Side-chain swaps in a minibinder against an ASCH domain-containing protein

The target was an ASCH domain-containing protein from Bacillota.

Target sequence: MEDTMKALSVRGDYIMDMIAGKKKIEYRSWKTNYRGPLLMCSTAKKVAGAAPGYALCVVNLVGIEYFDWDGLYHWRIELADVIKPIPVKGQLKLFNVDDNRIHPISMQEFKSEVAPLLYLPRKRKN

Starting minibinder sequence: SRRYRRAVRFAAELLAEFHREYGRPERTARAVRRRVRERLGPDLTEEEVELLLQEAAEEVAEEQAARRRR

In silico complex, binder last:
């Protein structure tokens, strides 16, 4: 069905780094011929500052290069949009999510929408 | 957890070791996945192993980037 976007499961703190402009390379031991929009879906792992189980943004996968020094495929990504967070059950490799669920929003709206979803680990007692 | 951190470290060391041995990323990843299941438990789900490998790959990338800066 043409009405889907390719999606990738990524640890949620790395997705937040992509949104903040701090992470422009995703590292994988496998590659794909696909290039274009990728929906970034936070894994269920509870990491401080992540939104576990939610898709948060679309990046553009612009290239994949292999480098011998680390033995990894370097997936070059560029932030395209932040979205209204939606619950997504992650899957292995690339999977599909219906386009009609994906609604780009402003960064200001995103910060407001994502805030209640953030995992905030309990502070250690005094 | 400390147990999980050790698992990630183990997988990262294998990724680097098998990369040196095989030189093919897909073969390397397959070998690491098998060894991870053997050491940490054959009942790990494919998702759990894939998440572990994802974190291990990030550690390898950070280590090699640091080495290149020296």
């Amino acid at each position: 069905m043409e009405d889907t976007m390719k999606a990738l499961s990524v640890r949620g703190d790395y997705i937040m780094d992509m949104i903040a402009g701090k992470k422009k390379i995703e590292y994988r031991s496998w590659k794909t011929n696909y290039r274009g929009p990728l929906l970034m879906c936070s894994t269920a792992k509870k990491v401080a500052g992540a939104a576990p189980g939610y898709a948060l943004c679309v990046v553009n996968l612009v290239g994949i290069e292999y480098f011998d020094w680390d033995g990894l495929y370097h997936w070059r990504i560029e932030l395209a949009d932040v979205i209204k967070p939606i619950p997504v059950k992650g899957q292995l490799k690339l999977f599909n999510v219906d386009d009609n669920r994906i609604h780009p929003i402003s960064m200001q709206e995103f910060k407001s929408e994502v805030a209640p979803l953030l995992y905030l680990p309990r502070k250690r007692k005094n | 957890s400390r147990r999980y951190r050790r698992a990630v470290r183990f997988a990262a060391e294998l990724l680097a070791e098998f990369h040196r041995e095989y030189g093919r990323p897909e073969r390397t990843a397959r070998a690491v996945r098998r060894r991870v299941r053997e050491r940490l438990g054959p009942d790990l789900t494919e998702e759990e192993v894939e998440l572990l490998l994802q974190e291990a790959a990030e550690e390898v990338a950070e280590e090699q980037a640091a080495r290149r800066r020296r």

All target–binder complexes were modelled, and the binding outcomes drawn from them are predictions rather than measurements.

Round 1. Glu55 to Asp, Ala57 to Gln and Glu58 to Gln were tried together on helix 3 of the starting binder; binding to the target rose, per the model. Asp55 kept a salt bridge to target Arg11 but not the one to Lys45. Gln57 still lay against target Leu72, and also reached Arg28 and hydrogen-bonded to Ser29. Gln58 replaced a salt bridge to target Lys23 with a hydrogen bond and removed a negative charge from beside target Glu26. Relief of that repulsion may have helped, although no swap was isolated. This variant became the reference, the design on which further swaps were made.

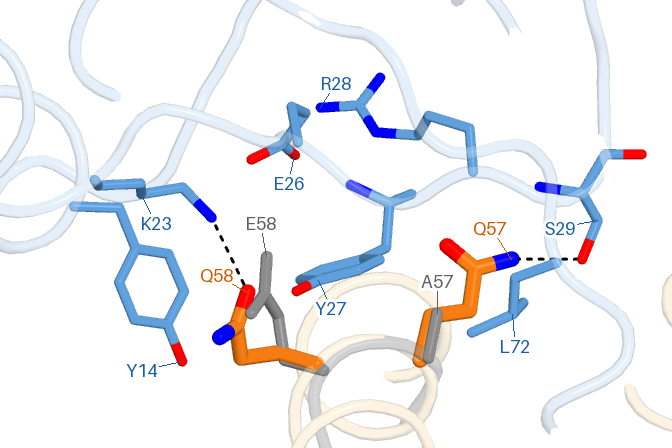
Binder swaps Glu58 to Gln and Ala57 to Gln, with old side chains in gray, new ones in orange and target residues, including Lys23, Glu26, Arg28, Ser29 and Leu72, in blue. The close-ups each come from a single predicted structure, whose polar contacts are dashed; a bond that most other predictions lack is treated as absent in the text.

Round 2. Under Pro25 to Ser in helix 2 and Gln64 to Asn in helix 3, predicted binding was worse. Pro25 had rested on target Ser29, Tyr66 and Tyr73, and Gln64 on target Trp69 and Asp70. Neither replacement held a stable contact, and the binder shifted on the target. New polar contacts formed along helix 3 but apparently did not make up for the lost packing against aromatic rings. The reference was kept.

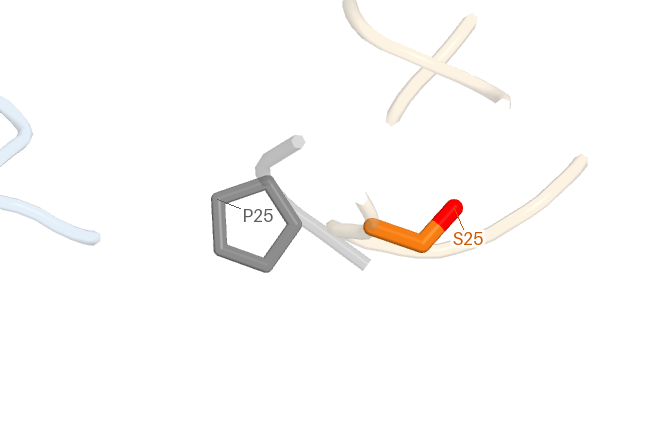
Binder swap Pro25 to Ser, with the earlier binder superposed on the new pose and no target residue near enough to be drawn.

Round 3. Introduced into the reference, Gln57 to Val produced a gain in predicted binding. Valine gave up the hydrogen bond to target Ser29, kept the contacts with Arg28 and Leu72, and added one with Tyr27. Nearby, binder Gln58 moved its hydrogen bond from target Lys23 to target Glu26. As the swap was made alone, it suggested that a compact nonpolar group suited this patch of ring and aliphatic carbons better than a flexible amide did. Val57 was carried forward.

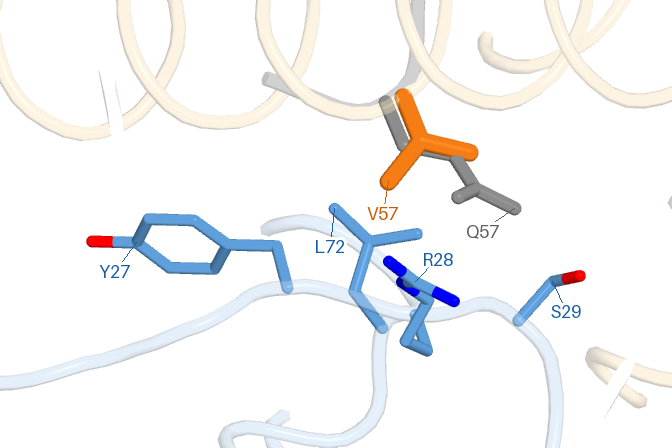
Binder swap Gln57 to Val among target Tyr27, Arg28, Ser29 and Leu72.

Round 4. With Gly23 to Ile and Arg68 to Val applied, binding was predicted to be greatly reduced. Arg68, near the end of helix 3, had lain against target Trp69, a contact that the short valine did not keep. Gly23, in a loop, had only grazed target Tyr66, and isoleucine found no lasting partner. A branched residue may also have strained a loop suited to glycine, but the two effects could not be separated. Neither swap was retained.

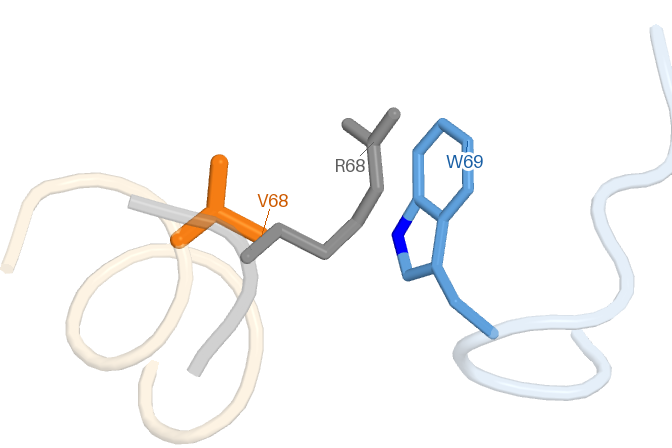
Binder swap Arg68 to Val beside target Trp69.

Round 5. Gln54 to Arg was tried alone; modelled binding dropped sharply. Gln54, in helix 3, had sat against target Arg28, and after the swap the binder could no longer be placed reliably on the target. A longer, positively charged side chain next to that arginine plausibly brought both crowding and repulsion, although there were no dependable new contacts to confirm this. The reference was unchanged.

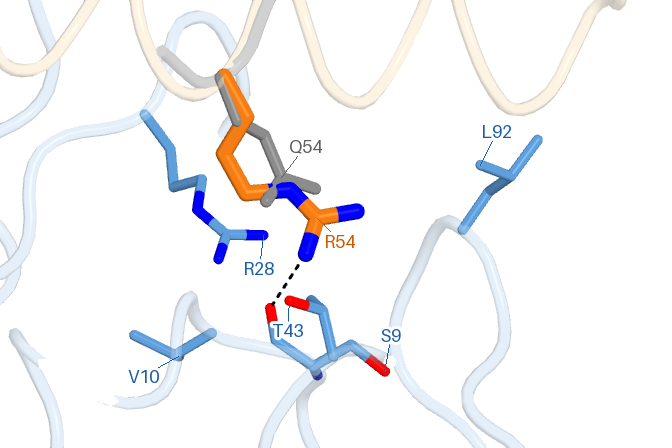
Binder swap Gln54 to Arg with target Ser9, Val10, Arg28, Thr43 and Leu92.

Round 6. Under Glu47 to Lys, Glu50 to Met and Gln54 to Met, all in helix 3, computed binding was far worse. Glu50 had contacted target Leu92, Glu47 had brushed the same residue, and Gln54 had adjoined target Arg28. The variant had no well-defined binding mode. Loss of the amide at position 54 was one possible cause, and a more positive binder facing target Arg11 and Arg28 was another. The swaps were set aside.

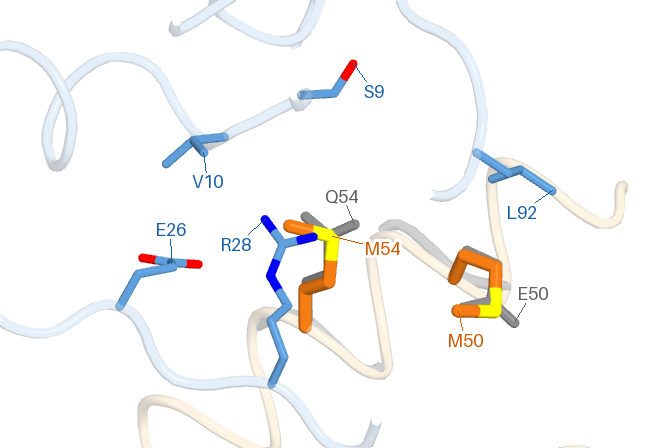
Binder swaps Gln54 to Met and Glu50 to Met, superposed on the earlier design's pose, with target Ser9, Val10, Glu26, Arg28 and Leu92.

Round 7. Introduced into the reference, His19 to Ser and Gln58 to Tyr produced a gain in modelled binding. Tyr58 kept the contact with target Tyr14 and the hydrogen bond to target Glu26, and now packed against that glutamate in place of Tyr27. In helix 1, Ser19 lost the histidine's hydrogen bond to the backbone of target Asp68 and most of its packing. Binder Gln54 gained a hydrogen bond to the backbone of target Tyr27. Tyrosine, offering both a broad ring and a hydroxyl donor, seemed the likelier contributor, but it was not tested alone. Both swaps entered the reference.

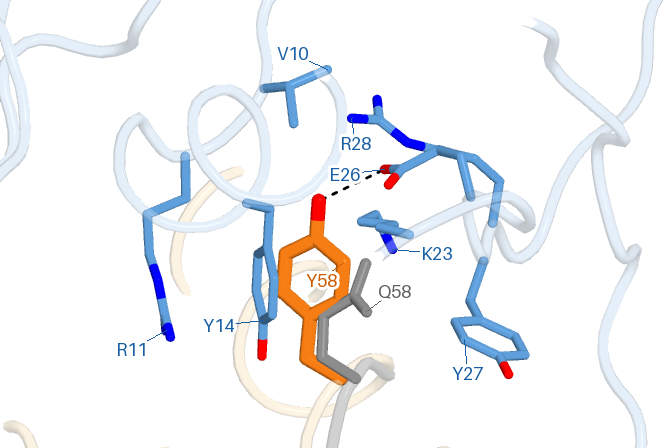
Binder swap Gln58 to Tyr amid target residues including Tyr14, Lys23, Glu26 and Tyr27.

Round 8. With Tyr58 to Asp and Arg68 to Lys applied, binding was expected to be much reduced. Asp58 still touched target Tyr14, but it set a negative charge near target Glu26, where tyrosine had made a hydrogen bond. Lys68 scarcely reached target Trp69, and binder Asp55 lost its salt bridge to target Arg11. Both charge repulsion and the loss of arginine's flat surface against the tryptophan could have contributed. The reference stood.

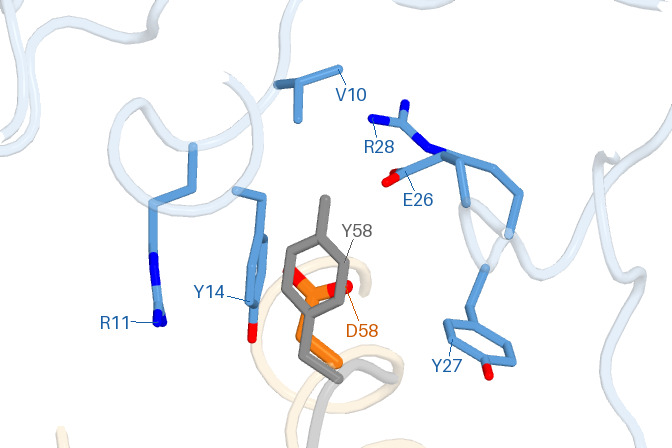
Binder swap Tyr58 to Asp near target residues including Arg11, Tyr14 and Glu26.

Round 9. Gln54 to Met and Val60 to Ile were tried together; binding fell steeply, per the model. Gln54 had hydrogen-bonded to the backbone of target Tyr27 while lying against Arg28, whereas binder Val60 had only skimmed target Asp70 and Leu72. No trustworthy complex emerged. Methionine is similar to glutamine in length but lacks its amide, which, together with rounds 5 and 6, cast suspicion on position 54. Neither swap was kept.

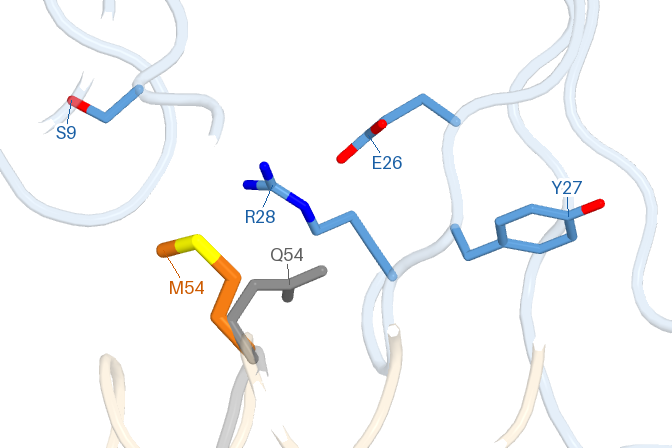
Binder swap Gln54 to Met with target Ser9, Glu26, Tyr27 and Arg28.

Round 10. Under Glu46 to Met, Asp55 to Ser and Arg68 to Trp, predicted binding was far worse. In the reference, Asp55 formed salt bridges with both target Arg11 and Lys45, and the neutral serine engaged neither. At opposite ends of helix 3, Met46 kept only a trace of the contact with target Leu92, and Trp68 did not settle against target Trp69. The added hydrophobic surface thus brought no packing to offset the lost charge pairs. The reference was retained.

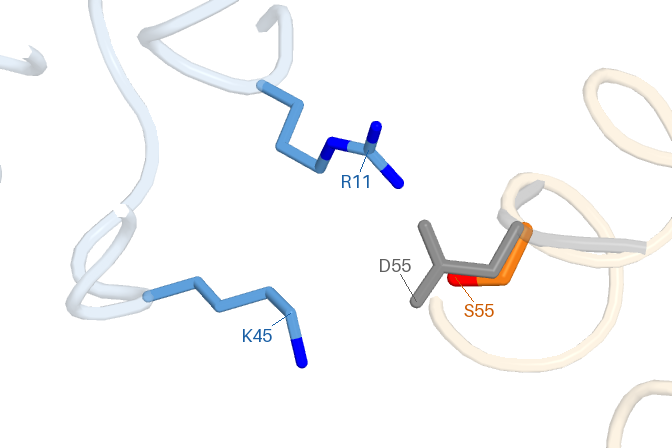
Binder swap Asp55 to Ser beside target Arg11 and Lys45.

Round 11. Introduced into the reference, Ala61 to Met produced a large loss in computed binding. This helix 3 alanine had sat against target Tyr27, and methionine reached Leu72 as well. Binder Arg24 and Pro25 also gained contacts, but along helix 3, Glu46, Asp55 and Val57 lost theirs with target Leu92, Arg11 and Arg28, respectively. The extra bulk probably disturbed the seating of the helix. Ala61 was kept.

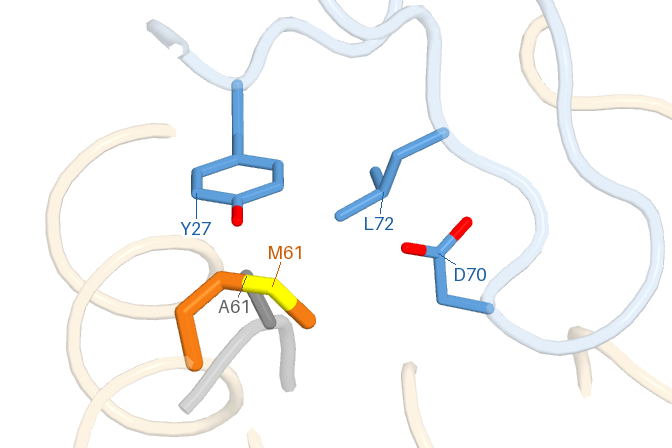
Binder swap Ala61 to Met with target Tyr27, Asp70 and Leu72.

Round 12. With Leu51 to Gln, Tyr58 to Asn and Arg68 to Leu applied, binding was predicted to be strongly reduced. Gln51, like the leucine, made only glancing contact with target Thr43, and Leu68 still met target Trp69. The clearest change was at Asn58, which stayed against target Tyr14 but lost both the packing and the hydrogen bond with target Glu26. A neutral donor there may need more reach than asparagine has, though the other swaps could have shared the cost. None was carried forward.

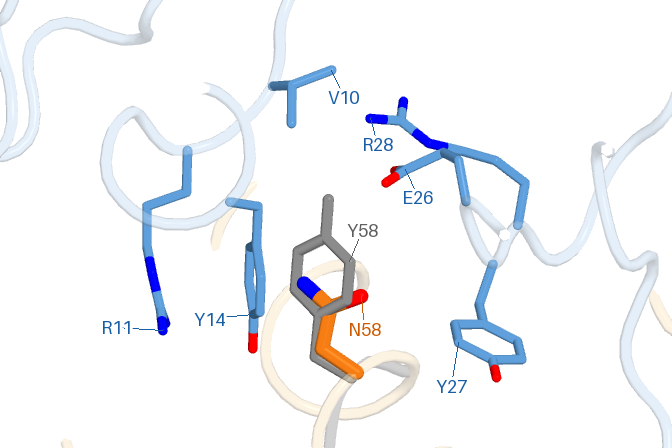
Binder swap Tyr58 to Asn near target residues including Tyr14, Glu26 and Tyr27.

Round 13. Asp55 to Pro and Val57 to Glu were tried together; modelled binding dropped markedly. Pro55 forfeited the salt bridges to target Arg11 and Lys45, and proline within a helix also interrupts backbone hydrogen bonding. Glu57 hydrogen-bonded to target Ser29 but left Tyr27, much like the glutamine replaced in round 3. Binder Gln54 lost its bond to the target backbone, and new contacts from binder Tyr4 to target Arg11 and Lys45 evidently did not compensate. The reference was unchanged.

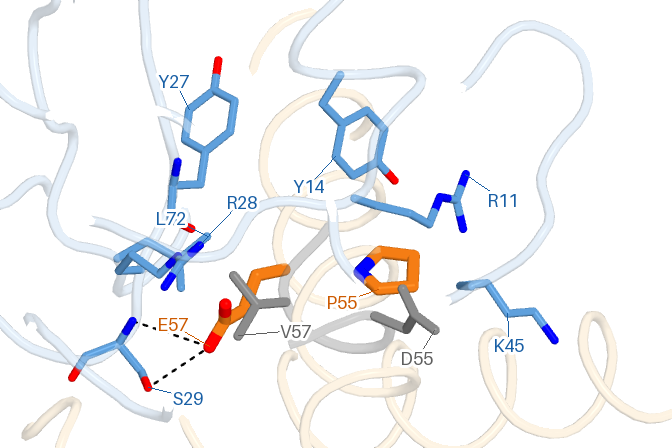
Binder swaps Val57 to Glu and Asp55 to Pro with target residues including Arg11, Tyr27, Ser29, Lys45 and Leu72.

Round 14. Under Tyr4 to Gln, Ser19 to Arg and Asp55 to Lys, predicted binding was much worse. The two helix 1 residues had been peripheral, Tyr4 near target Lys45 and Ser19 near target Asp70 and Gly71. The variant's position on the target was too uncertain for new contacts to be read. Charge reversal at position 55, opposite target Arg11 and Lys45, was the simplest explanation, but it was not isolated. The swaps were dropped.

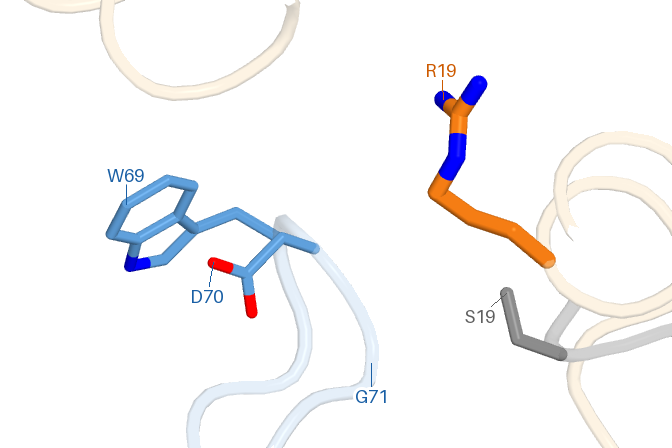
Binder swap Ser19 to Arg, superposed on the earlier design's pose, with target Trp69, Asp70 and Gly71.

Round 15. Introduced into the reference, Glu46 to Asn, Leu53 to Asn and Val60 to Leu produced a large loss in predicted binding. Leu60 made fuller contact with target Leu72, but Asn46 lost hold of target Leu92. Position 53 remained on the fringe of target Ser29, while binder Pro25 lost its contact with that serine. Asparagine is a poor helix former, so placing two in helix 3 may also have destabilized the binder. The reference stood.

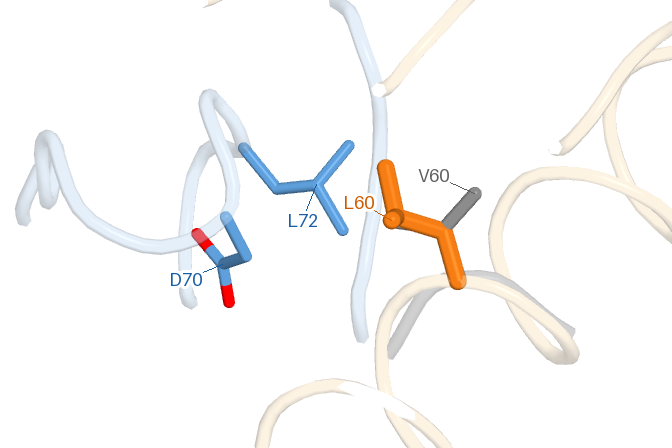
Binder swap Val60 to Leu beside target Asp70 and Leu72.

Round 16. With Gln64 to Asn applied alone, computed binding was greatly reduced. Asn64 lay against target Trp69 and Asp70 as the glutamine had, so the contacts did not explain the result. The direction agreed with round 2, which had included the same shortening by one methylene group. Gln64 was retained.

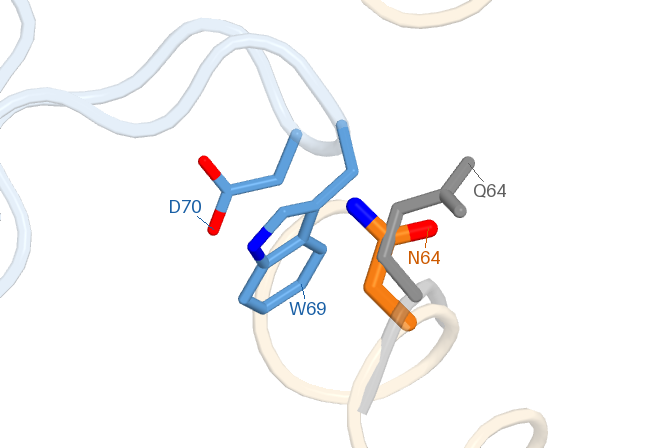
Binder swap Gln64 to Asn beside target Trp69 and Asp70.

Round 17. Ala61 to Val was tried; binding fell sharply, per the model. Valine kept the contact with target Tyr27, but binder Val57, one helical turn away, lost its contact with target Arg28, as it had with methionine at position 61. Taken together, the two single swaps suggested that the helix passed too close to the target here to accommodate much more than a methyl group. Ala61 stayed.

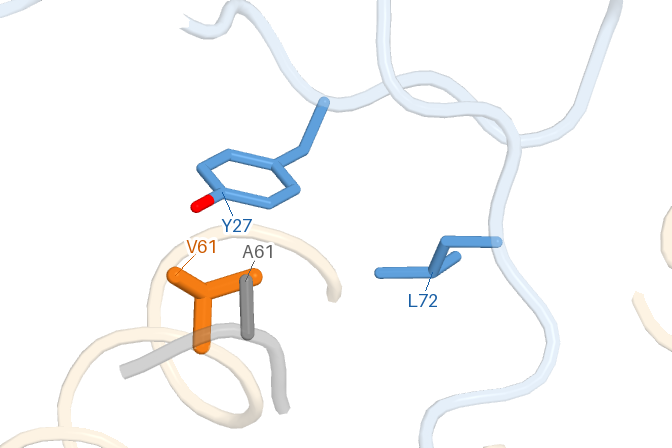
Binder swap Ala61 to Val with target Tyr27 and Leu72.

Round 18. Under Pro25 to Lys, modelled binding was far worse. Lysine kept none of the proline's contacts with target Ser29, Tyr66 and Tyr73, and the neighbouring binder Glu26 lost both its hydrogen bond and its packing with target Tyr73. The backbone of binder Ser19 did gain a hydrogen bond to target Tyr66. As with serine in round 2, a polar side chain seemed unable to replace the rigid proline ring against the tyrosines. The swap was not kept.

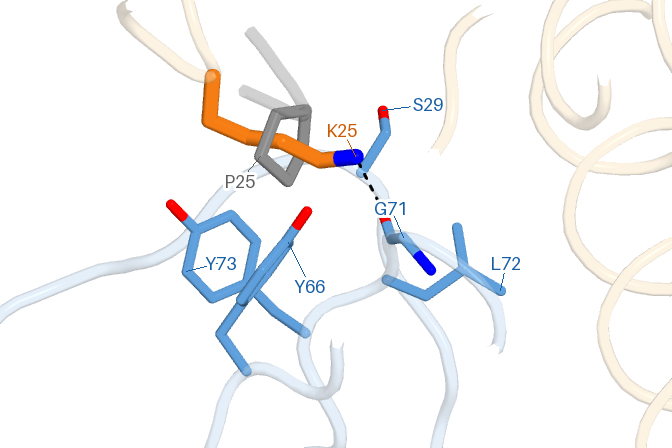
Binder swap Pro25 to Lys with target Ser29, Tyr66, Gly71, Leu72 and Tyr73.

Round 19. Introduced into the reference, Tyr58 to Arg produced a large loss in predicted binding. Tyrosine had contacted target Tyr14 and hydrogen-bonded to target Glu26, whereas the arginine variant had no reliable placement. Arginine might in principle have paired with that glutamate, but target Arg11 and Lys23 also lay nearby. Given the result with aspartate, this site of mixed charge appeared to prefer a neutral residue. Tyr58 was retained.

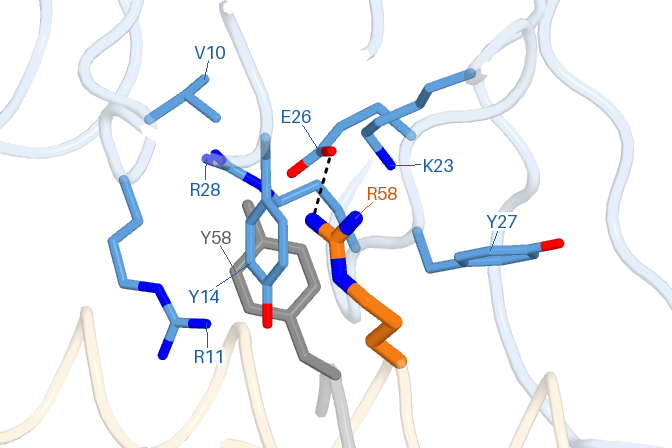
Binder swap Tyr58 to Arg amid target residues including Arg11, Tyr14, Lys23 and Glu26.

The best design of the series was the reference established in round 7, whose predicted binding was far better than that of the starting binder. It differed from the start by His19 to Ser, Glu55 to Asp, Ala57 to Val and Glu58 to Tyr.

Final sequence: SRRYRRAVRFAAELLAEFSREYGRPERTARAVRRRVRERLGPDLTEEEVELLLQDAVYEVAEEQAARRRR

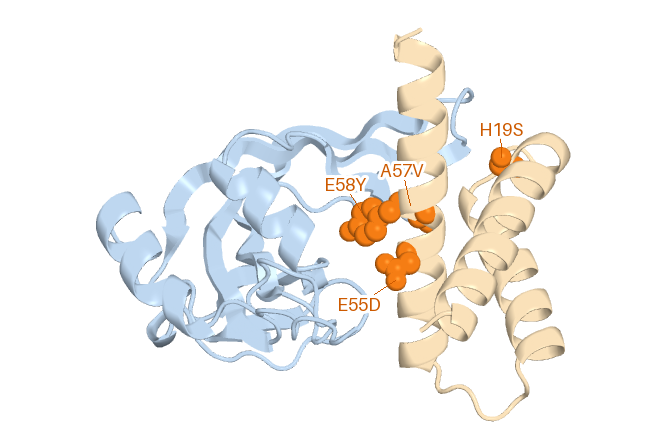
The whole final complex, with the target in pale blue, the binder in pale orange and the side chains that differ from the start as orange spheres.

The final interface was modelled with confidence and rested mainly on binder helix 3. At its centre, the predictions favored glutamine at position 54, hydrogen-bonded to the backbone of target Tyr27 and lying against Arg28, and an acidic residue at 55, paired with target Arg11 and Lys45. Position 57 was best served by a compact nonpolar side chain against target Tyr27, Arg28 and Leu72, and 58 by a neutral donor, preferably tyrosine, able to reach target Tyr14 and Glu26. Position 61 fared best as alanine against target Tyr27.

Around that centre, the predictions favored keeping binder Pro25 against target Tyr66 and Tyr73, and binder Gln64 against target Trp69 and Asp70. Binder Arg68 on target Trp69, and binder Glu46 and Glu50 on target Leu92, were changed only in combinations, so their individual worth remained uncertain. Binder Glu26, bonded to target Tyr73, was never varied. The predictions disfavored arginine or methionine at 54, loss or reversal of the negative charge at 55, charged or short side chains at 58, added bulk at 61, a shorter amide at 64 and polar replacements for the proline at 25.